# A nanobody against a Streptomyces AraC family ligand-binding domain

The surface covered by this nanobody had a leucine-rich hydrophobic patch where helices met strands, an adjoining loop with exposed backbone groups, and an acidic edge. It belonged to an AraC family ligand binding domain-containing protein from Streptomyces. All structures and binding effects described here were predicted by computation, not measured in a laboratory.

Target sequence: MEQALWTRARLGRCGPSLDLLTARFDKHVYSPHAHDEFTVGVCVGGSEVIDYRGGHIRTGPGSIVVLAPDEVHTGGPGNATDGYAYRALYADTTLLTEGTLGGLPHFREPLIDDPELAAAILSTHTELSACPDPLETESR

Starting nanobody: EVQLVESGGGLVQTGDSLRLSCAASGSTSSILVTAWFRQAPGKQRELVARVKYNGKTEYADFAKVRFTISRDTAKQTVYLQMSSLRPEDTAVYYCAVGTLFRDYWGQGTQVTVSS

The predicted pose of the binder on its target:
Amino acid sequence: MEQALWTRARLGRCGPSLDLLTARFDKHVYSPHAHDEFTVGVCVGGSEVIDYRGGHIRTGPGSIVVLAPDEVHTGGPGNATDGYAYRALYADTTLLTEGTLGGLPHFREPLIDDPELAAAILSTHTELSACPDPLETESR
Amino acid sequence: EVQLVESGGGLVQTGDSLRLSCAASGSTSSILVTAWFRQAPGKQRELVARVKYNGKTEYADFAKVRFTISRDTAKQTVYLQMSSLRPEDTAVYYCAVGTLFRDYWGQGTQVTVSS
């Protein structure tokens, strides 16, 4: 079953908001499009192929995809049988923690294979999804 | 949310060793970095050492030789081993963790090094 669940979450009681996506598709193909937010997504099932910056990104479970604001990209199944599933954060770049403590990852590459980082991103996504903004989510 | 409890501080003599502990609880799977900071009276808080999710460590210049940060992921605890302590190491030591969007701070533990 294909589905896309959007949630809007707030960082703290009076903090800024961001959008969260939990998606699963069998055969869906995104036409070329762009977002005005920074996108960080983690593949949780199947495989996705994304046309981005003149190349092809192919994902598998645990792959981290990073898409810069206002940059055109596509999406679709990476093979004929498995579909693809992912969880994504859509955030203004100013929301990411700067280096007050230092040592936080730089999201410069469009595809990152780092299982521990992927797990940390998914944990953040799960925690934020469980505590949505009371004003409710908007569709994207 | 992450909660942090520091322990292991106290009064020691110049030349002594001391091990600080930082126990983390709550959403600990989201932690990307754990760090120790210190603040002496009348001074700004300064980094001592940090350890990243991938195990890489980084130290302030004053700490590189005498201090060691280490992590026990099974206990969700990070340690600061301090050796050859000097009176200028007297400070409140704070544990802090960073996630993608938020930092969390402990309440601090006092270390006092007498001559």
């Amino acid at each position: 079953m294909e589905q896309a669940l959007w949630t809007r979450a707030r960082l703290g009681r009076c903090g800024p908001s961001l959008d969260l996506l939990t998606a699963r598709f069998d055969k869906h193909v995104y036409s070329p499009h762009a977002h005005d937010e920074f996108t960080v997504g983690v593949c949780v099932g199947g495989s996705e192929v994304i046309d981005y910056r003149g190349g092809h990104i192919r994902t598998g479970p645990g792959s981290i995809v990073v898409l810069a604001p206002d940059e055109v990209h596509t999406g679709g199944p990476g093979n004929a049988t498995d579909g693809y599933a992912y969880r994504a954060l859509y955030a203004d770049t100013t929301l990411l923690t700067e280096g007050t403590l230092g040592g936080l990852p730089h999201f410069r590459e469009p595809l990152i294979d780092d299982p521990e980082l992927a797990a940390a991103i998914l944990s953040t996504h799960t925690e934020l999804s469980a505590c949505p903004d009371p004003l409710e989510t908007e569709s994207r | 949310e992450v909660q942090l409890v520091e322990s292991g501080g106290g009064l020691v003599q110049t030349g002594d060793s001391l091990r600080l502990s930082c126990a983390a609880s709550g959403s600990t799977s989201s932690i990307l970095v754990t760090a120790w900071f210190r603040q002496a009276p009348g001074k700004q808080r300064e980094l001592v050492a940090r350890v990243k999710y991938n195990g890489k460590t980084e130290y302030a210049d004053f700490a590189k030789v005498r201090f060691t940060i280490s992590r026990d992921t099974a206990k969700q605890t990070v340690y600061l081993q301090m050796s050859s302590l000097r009176p200028e190491d007297t400070a409140v030591y704070y544990c802090a963790v960073g996630t993608l969007f938020r930092d969390y701070w402990g309440q601090g533990t006092q270390v006092t090094v007498s001559s």

Residues were numbered sequentially along each chain, without an antibody numbering scheme. In the binder's third complementarity-determining region (CDR3), L100 and F101 lay against the hydrophobic patch, while the backbone hydrogen-bonded to target T97. Binder V33, F37, A96, D103 and W105 surrounded L101 of the target's loop, and CDR1 and CDR2 reached the acidic edge. In each round, a script made swaps in the best design so far, called the reference.

## CDR1 and the hydrophobic tip of CDR3

Round 1 tried S27F+L32A. Binder S27 had hydrogen-bonded to target E127, and L32 had rested against target L104, P105 and A120. Predicted affinity decreased, and the starting design remained the reference. Neither new residue kept a steady contact, and CDR3 lost some backbone hydrogen bonds to target T97. Removing the hydroxyl or shortening the leucine could each have contributed.

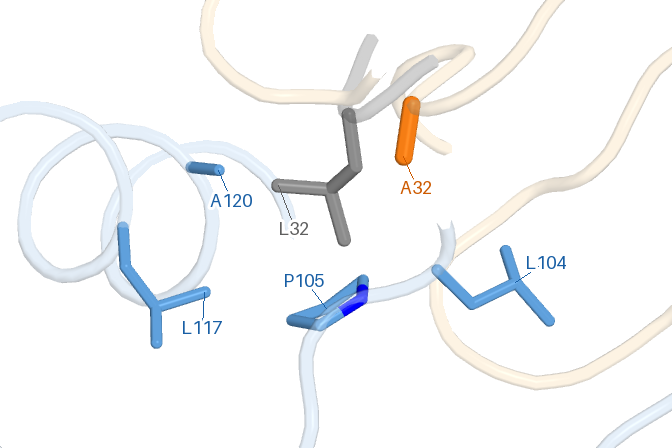
L32A beside target L104, P105, L117 and A120, with the old side chain gray, the new one orange and target residues blue. Here and below, any dashes link polar atoms that lie close in one sampled model; only those that persist from model to model count as bonds in the text.

Round 2 combined V33S+G98D+F101L+R102G. Binder V33 had touched target L101 and L104, which G98 only grazed. F101 had nestled among target L11, L18, L89, L95, L96, T124 and L128, and its backbone, like that of R102, had bonded to target T97. Computed binding went down sharply. No reliable binding pose emerged, so lost hydrophobic packing was only a plausible explanation.

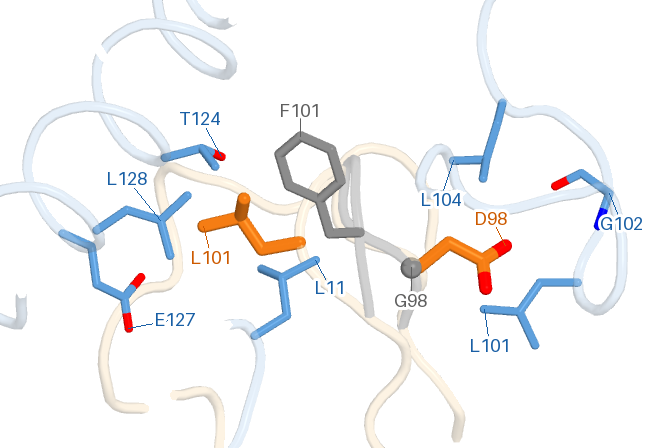
F101L and G98D laid onto the earlier pose, near target L11, L101, L104, T124 and L128.

Round 3, F101W+D103Y, changed the same phenylalanine and the aspartate that lay against target L101. The pair was predicted to destabilize the complex greatly. The binder could not be placed with confidence. Either larger side chain might have crowded its site.

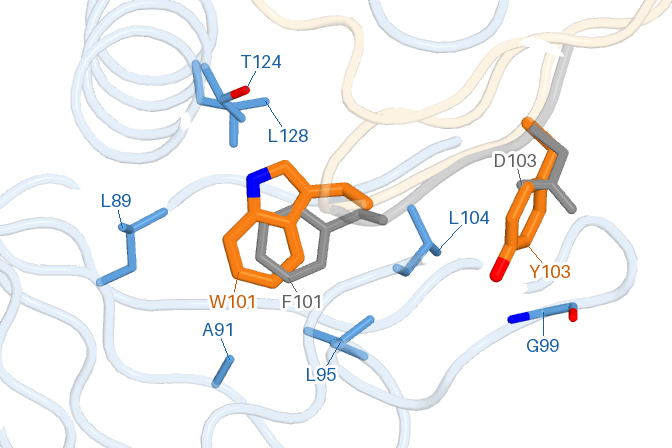
F101W and D103Y with target L89, A91, L95, G99, L104, T124 and L128.

## CDR3 along the target loop

Round 4 made D103E alone, at the aspartate beside target L101. Predicted affinity increased, and this variant became the reference. The glutamate touched target T97, G99 and L101 and hydrogen-bonded to the backbone of G99 and T100, while binder L100 gained contact with target L96. The charge was unchanged, so the extra methylene probably helped by bringing the carboxylate within reach of the loop's amide groups.

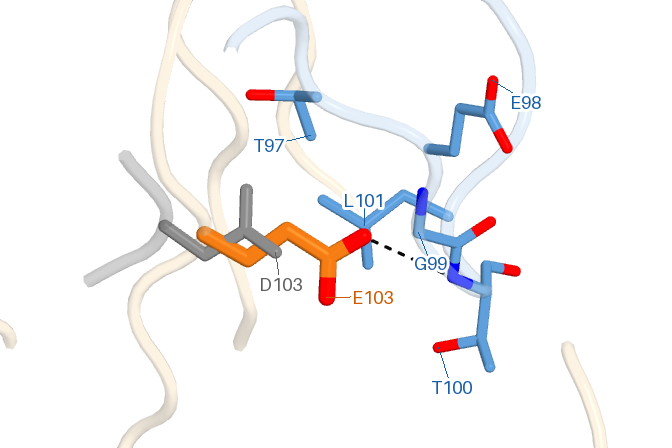
D103E alongside target T97, E98, G99, T100 and L101.

In round 5, E103F replaced that loop-bonding glutamate with an aromatic ring. Computed binding went down steeply. The phenylalanine touched only target L101, and the hydrogen bonds were gone. This suggested that the position needed a hydrogen-bond acceptor more than hydrophobic bulk.

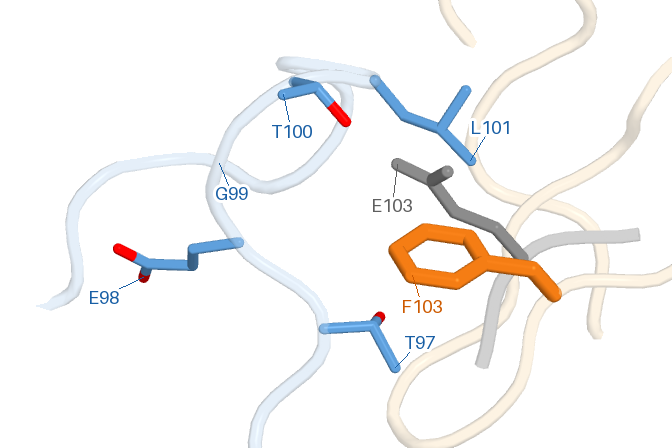
E103F next to the target loop from T97 to L101.

## CDR2, CDR3 and the surfaces beneath them

Round 6 introduced Y53G+N54G+L100A+F101D. Binder Y53 had bonded to target D114 and touched E116 and L117, while N54 skimmed target E116. L100 had met target L96, T97 and F107, and F101 had occupied the hydrophobic patch. Predicted affinity decreased greatly, and no dependable pose was found. Burying a carboxylate among leucines was probably costly, although the other swaps also removed much of the contact surface.

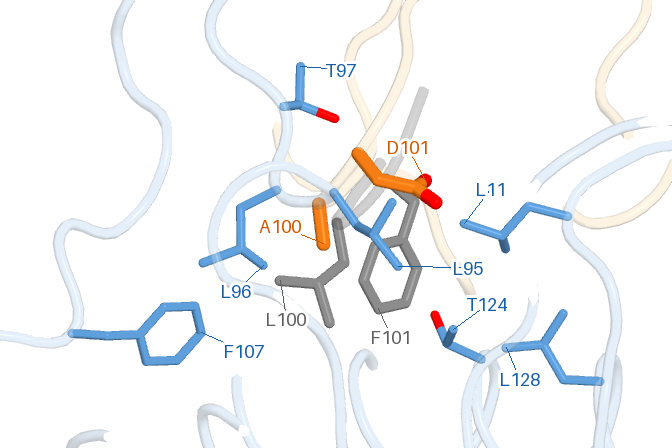
F101D and L100A laid onto the earlier pose, among target L11, L95, L96, F107 and L128.

Round 7 tested R102L+E103D. The backbone of binder R102 had bonded to target T97, and E103 to the backbone of target G99 and T100. The swaps were predicted to destabilize the complex severely, leaving its geometry uncertain. Shortening the glutamate presumably undid its benefit, but the starting design had docked with aspartate, so that alone did not explain so large a loss.

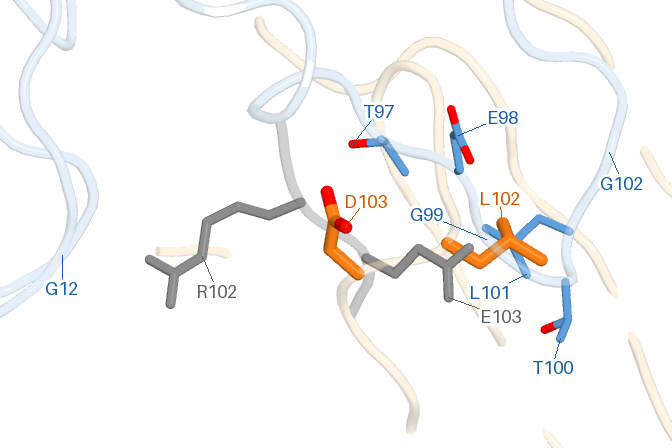
E103D and R102L laid onto the earlier pose, by target G12 and T97 through G102.

Round 8 paired Y53V+L100M. The tyrosine had contacted target D114, E116 and L117, and the leucine had touched target L96 and F107 while bonding through its backbone to T97. Computed binding went up, and both swaps joined D103E in the reference. M100 reached target V40, L89, F107 and I121. V53 kept target E116 and L117, and binder N54 took over the hydrogen bond to target D114. Flexible methionine may have fitted the patch better than branched leucine, but neither swap was tested alone.

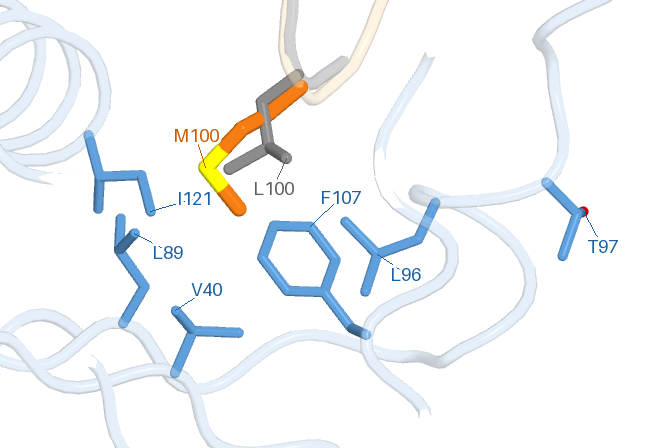
L100M amid target V40, L89, L96, T97, F107 and I121.

## The hydrophobic patch and its rim

Round 9 brought S29G+I31Y+R50S+F101L. Binder S29 and I31 had only brushed the target helix around A120. R50 had bonded to the backbone of target L101 and lain along G102 and G103, while F101 sat among the target's leucines. Predicted affinity decreased steeply, with no trustworthy pose. Losing the arginine's hydrogen bond or the ring's broad surface offered possible reasons.

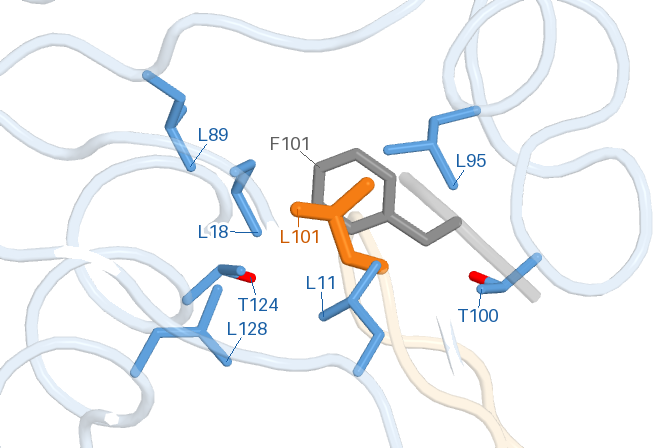
F101L surrounded by target L11, L18, L89, L95, T124 and L128.

Round 10 applied L32I+F101K. Binder L32 had leaned on target L104, P105 and L117, and F101 on target L11, L18, L95, L96, T124 and L128. Computed binding went far down, and the binder found no convincing placement. A charged lysine seemed ill suited to the nonpolar patch, though the reshaped leucine might also have mattered.

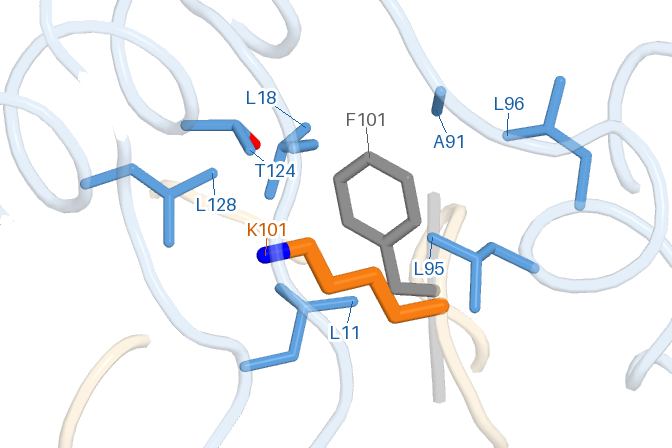
F101K laid onto the earlier pose, facing target L11, L18, A91, L95, L96, T124 and L128.

Round 11 made the single swap R102K, where the arginine by then only grazed target L11. Predicted affinity was essentially unchanged, and the reference was kept. The lysine hydrogen-bonded to target T97 through its backbone, consistent with a position whose side chain did little at the interface.

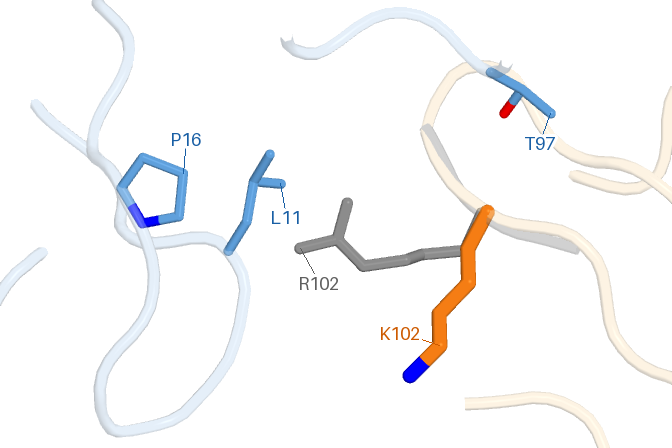
R102K near target L11, P16 and T97.

Round 12 tried T99W, at a threonine in faint contact with target L104. It was predicted to destabilize the complex greatly. The tryptophan touched target L104, L117 and A120 and bonded to T124, but the binder shifted, and its S30 lost hydrogen bonds to target T124 and E127. The bulky ring apparently gained local contacts at the expense of the overall fit.

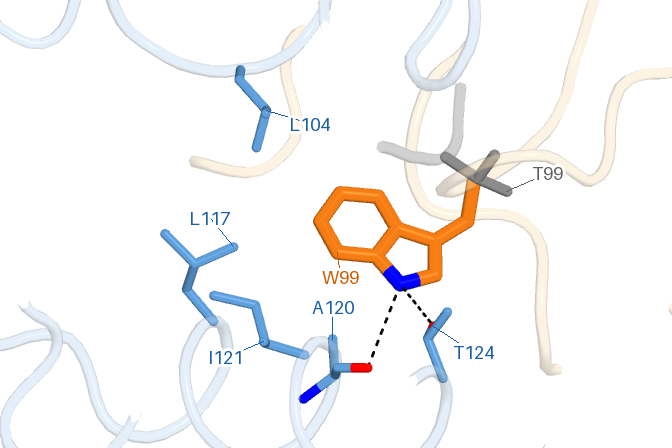
T99W with target L104, L117, A120, I121 and T124.

## CDR2 and CDR3 around the target loop

In round 13, R50Y replaced the arginine that bonded to the backbone of target L101 and ran along G102 and G103. Computed binding went down heavily, and no pose could be trusted. A rigid tyrosine probably could not reproduce arginine's long, flexible reach toward a backbone carbonyl.

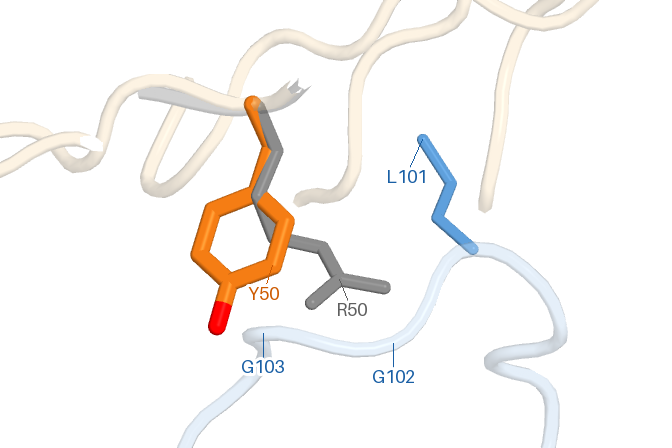
R50Y laid onto the earlier pose, beside target L101, G102 and G103.

Round 14 combined S29Y+V53R+R102V+E103I. Binder S29 had skimmed target A120 and S123, and R102 target L11. V53 had rested on target E116 and L117, and E103 had bonded to the backbone of target T100 and L101. Predicted affinity decreased sharply, without a settled pose. Loss of the carboxylate echoed round 5, although the other swaps could have shared the blame.

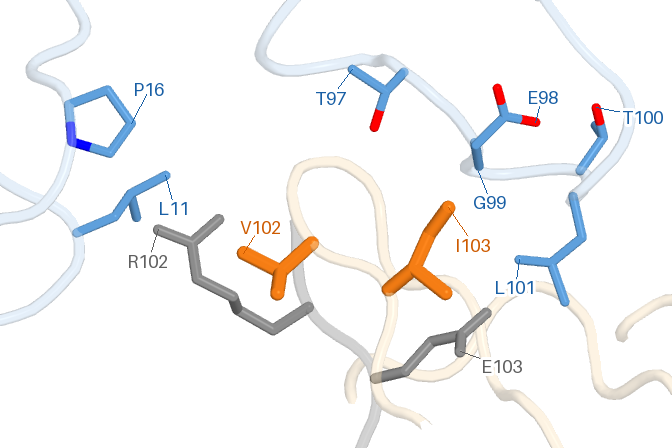
E103I and R102V with target L11, P16 and T97 through L101.

Round 15 tested R50Y+V53I, changing the arginine on the target loop and the valine against target E116 and L117. The pair was predicted to destabilize the complex strongly, and the binder's position was again unclear. R50Y had done likewise alone, making it the likelier cause.

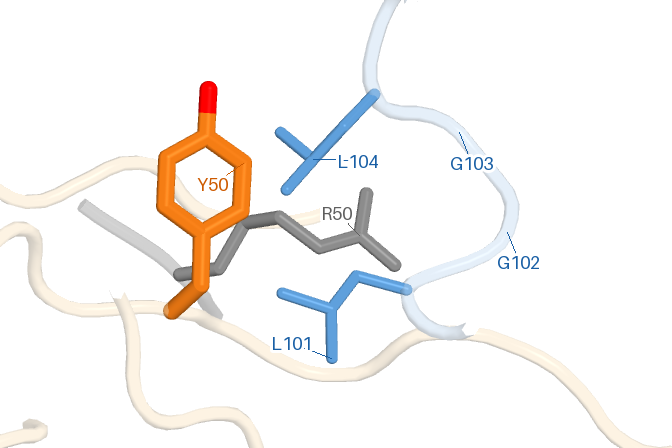
R50Y next to target L101, G102, G103 and L104.

Round 16 made V53Y+G98S+M100L+R102L. Binder V53 had touched target E116 and L117, and M100 target V40, L89, F107 and I121, whereas G98 and R102 made only glancing contacts. Computed binding stayed about level, so the reference stood. Y53 reclaimed the bond to target D114 from binder N54, L100 touched target F107, S98 remained marginal and L102 had no steady partner. Reversing round 8 thus cost little in this company, for reasons the contacts did not reveal. Leucine at binder position 102 was evidently tolerable here, with E103 in place.

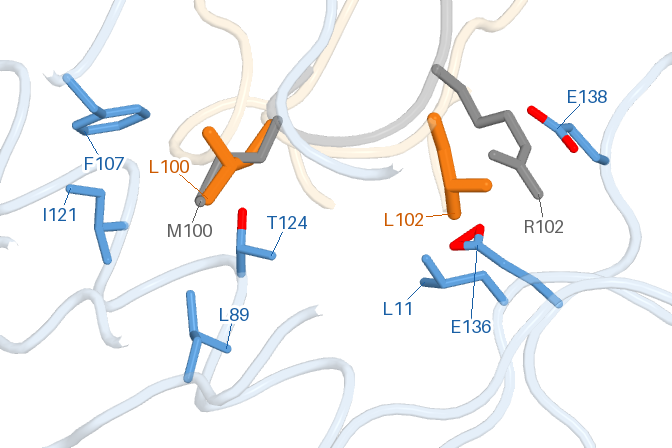
M100L and R102L with target L11, L89, F107, I121 and T124.

## CDR1 and the target helix

Round 17 introduced L32S, at the leucine lying against target L104, P105 and L117. Predicted affinity decreased greatly, and no credible pose remained. A small polar side chain probably left this hydrophobic spot uncovered, in keeping with the milder loss when alanine was tried alongside S27F.

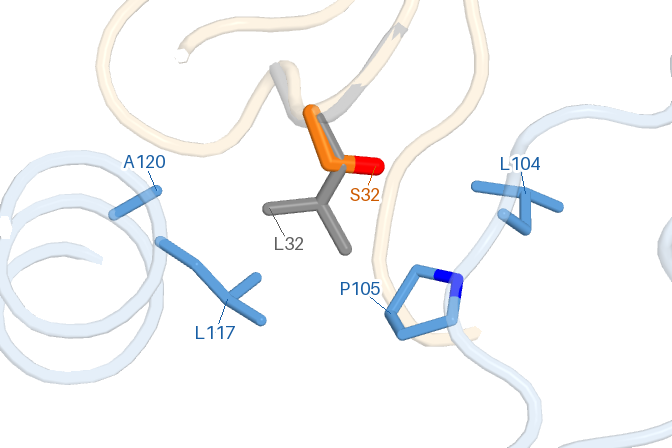
L32S laid onto the earlier pose, near target L104, P105, L117 and A120.

Round 18 tried S29R+T34S+T99Q+R102K. Binder S29 had lightly touched target A120 and S123, T99 target L104, and R102 target L11, while T34 had no steady contact. The set was predicted to stabilize the complex and became the reference. R29 still only brushed the helix, and the other new residues had no lasting partners. Binder S30 gained contact with target S123 but lost its bonds to T124, F101 gained target A91, and L32 lost target L117. These mixed changes did not explain the improvement, and no single swap could be credited.

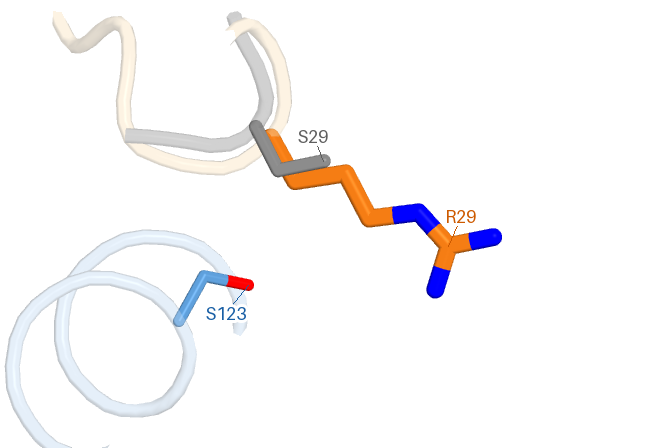
S29R beside target S123.

## The interface as a whole

The best design came from round 18 and carried S29R+T34S+Y53V+T99Q+L100M+R102K+D103E. Its computed binding was far above that of the start, and its interface was modelled with confidence.

Final nanobody: EVQLVESGGGLVQTGDSLRLSCAASGSTRSILVSAWFRQAPGKQRELVARVKVNGKTEYADFAKVRFTISRDTAKQTVYLQMSSLRPEDTAVYYCAVGQMFKEYWGQGTQVTVSS

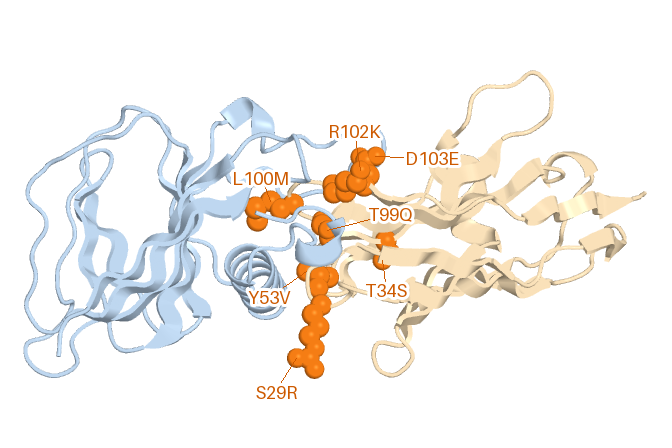
The whole final complex, with the target pale blue, the binder pale orange and side chains that differ from the start as orange spheres.

The predictions favored a hydrophobic CDR3 tip, with phenylalanine at binder position 101 among the target's leucines and methionine, or in some settings leucine, at 100 against target F107. Every variant lacking F101 fared much worse, though each carried other swaps. Along the target loop, they favored glutamate at binder position 103, the only improvement isolated by a single swap, while binder V33, F37, A96 and W105 enclosed target L101. At the acidic edge, valine or tyrosine served at binder position 53, with N54 or the tyrosine bonding to target D114.

The predictions also favored keeping the binder's hydrophobic L32 and long, hydrogen-bonding R50, since single swaps at each were very costly, even though neither was among the final model's steady contacts. Binder position 102 was more permissive. The changes to avoid were charge in the hydrophobic patch, small residues at binder position 32, tyrosine at 50, tryptophan at 99 and nonpolar replacements for E103.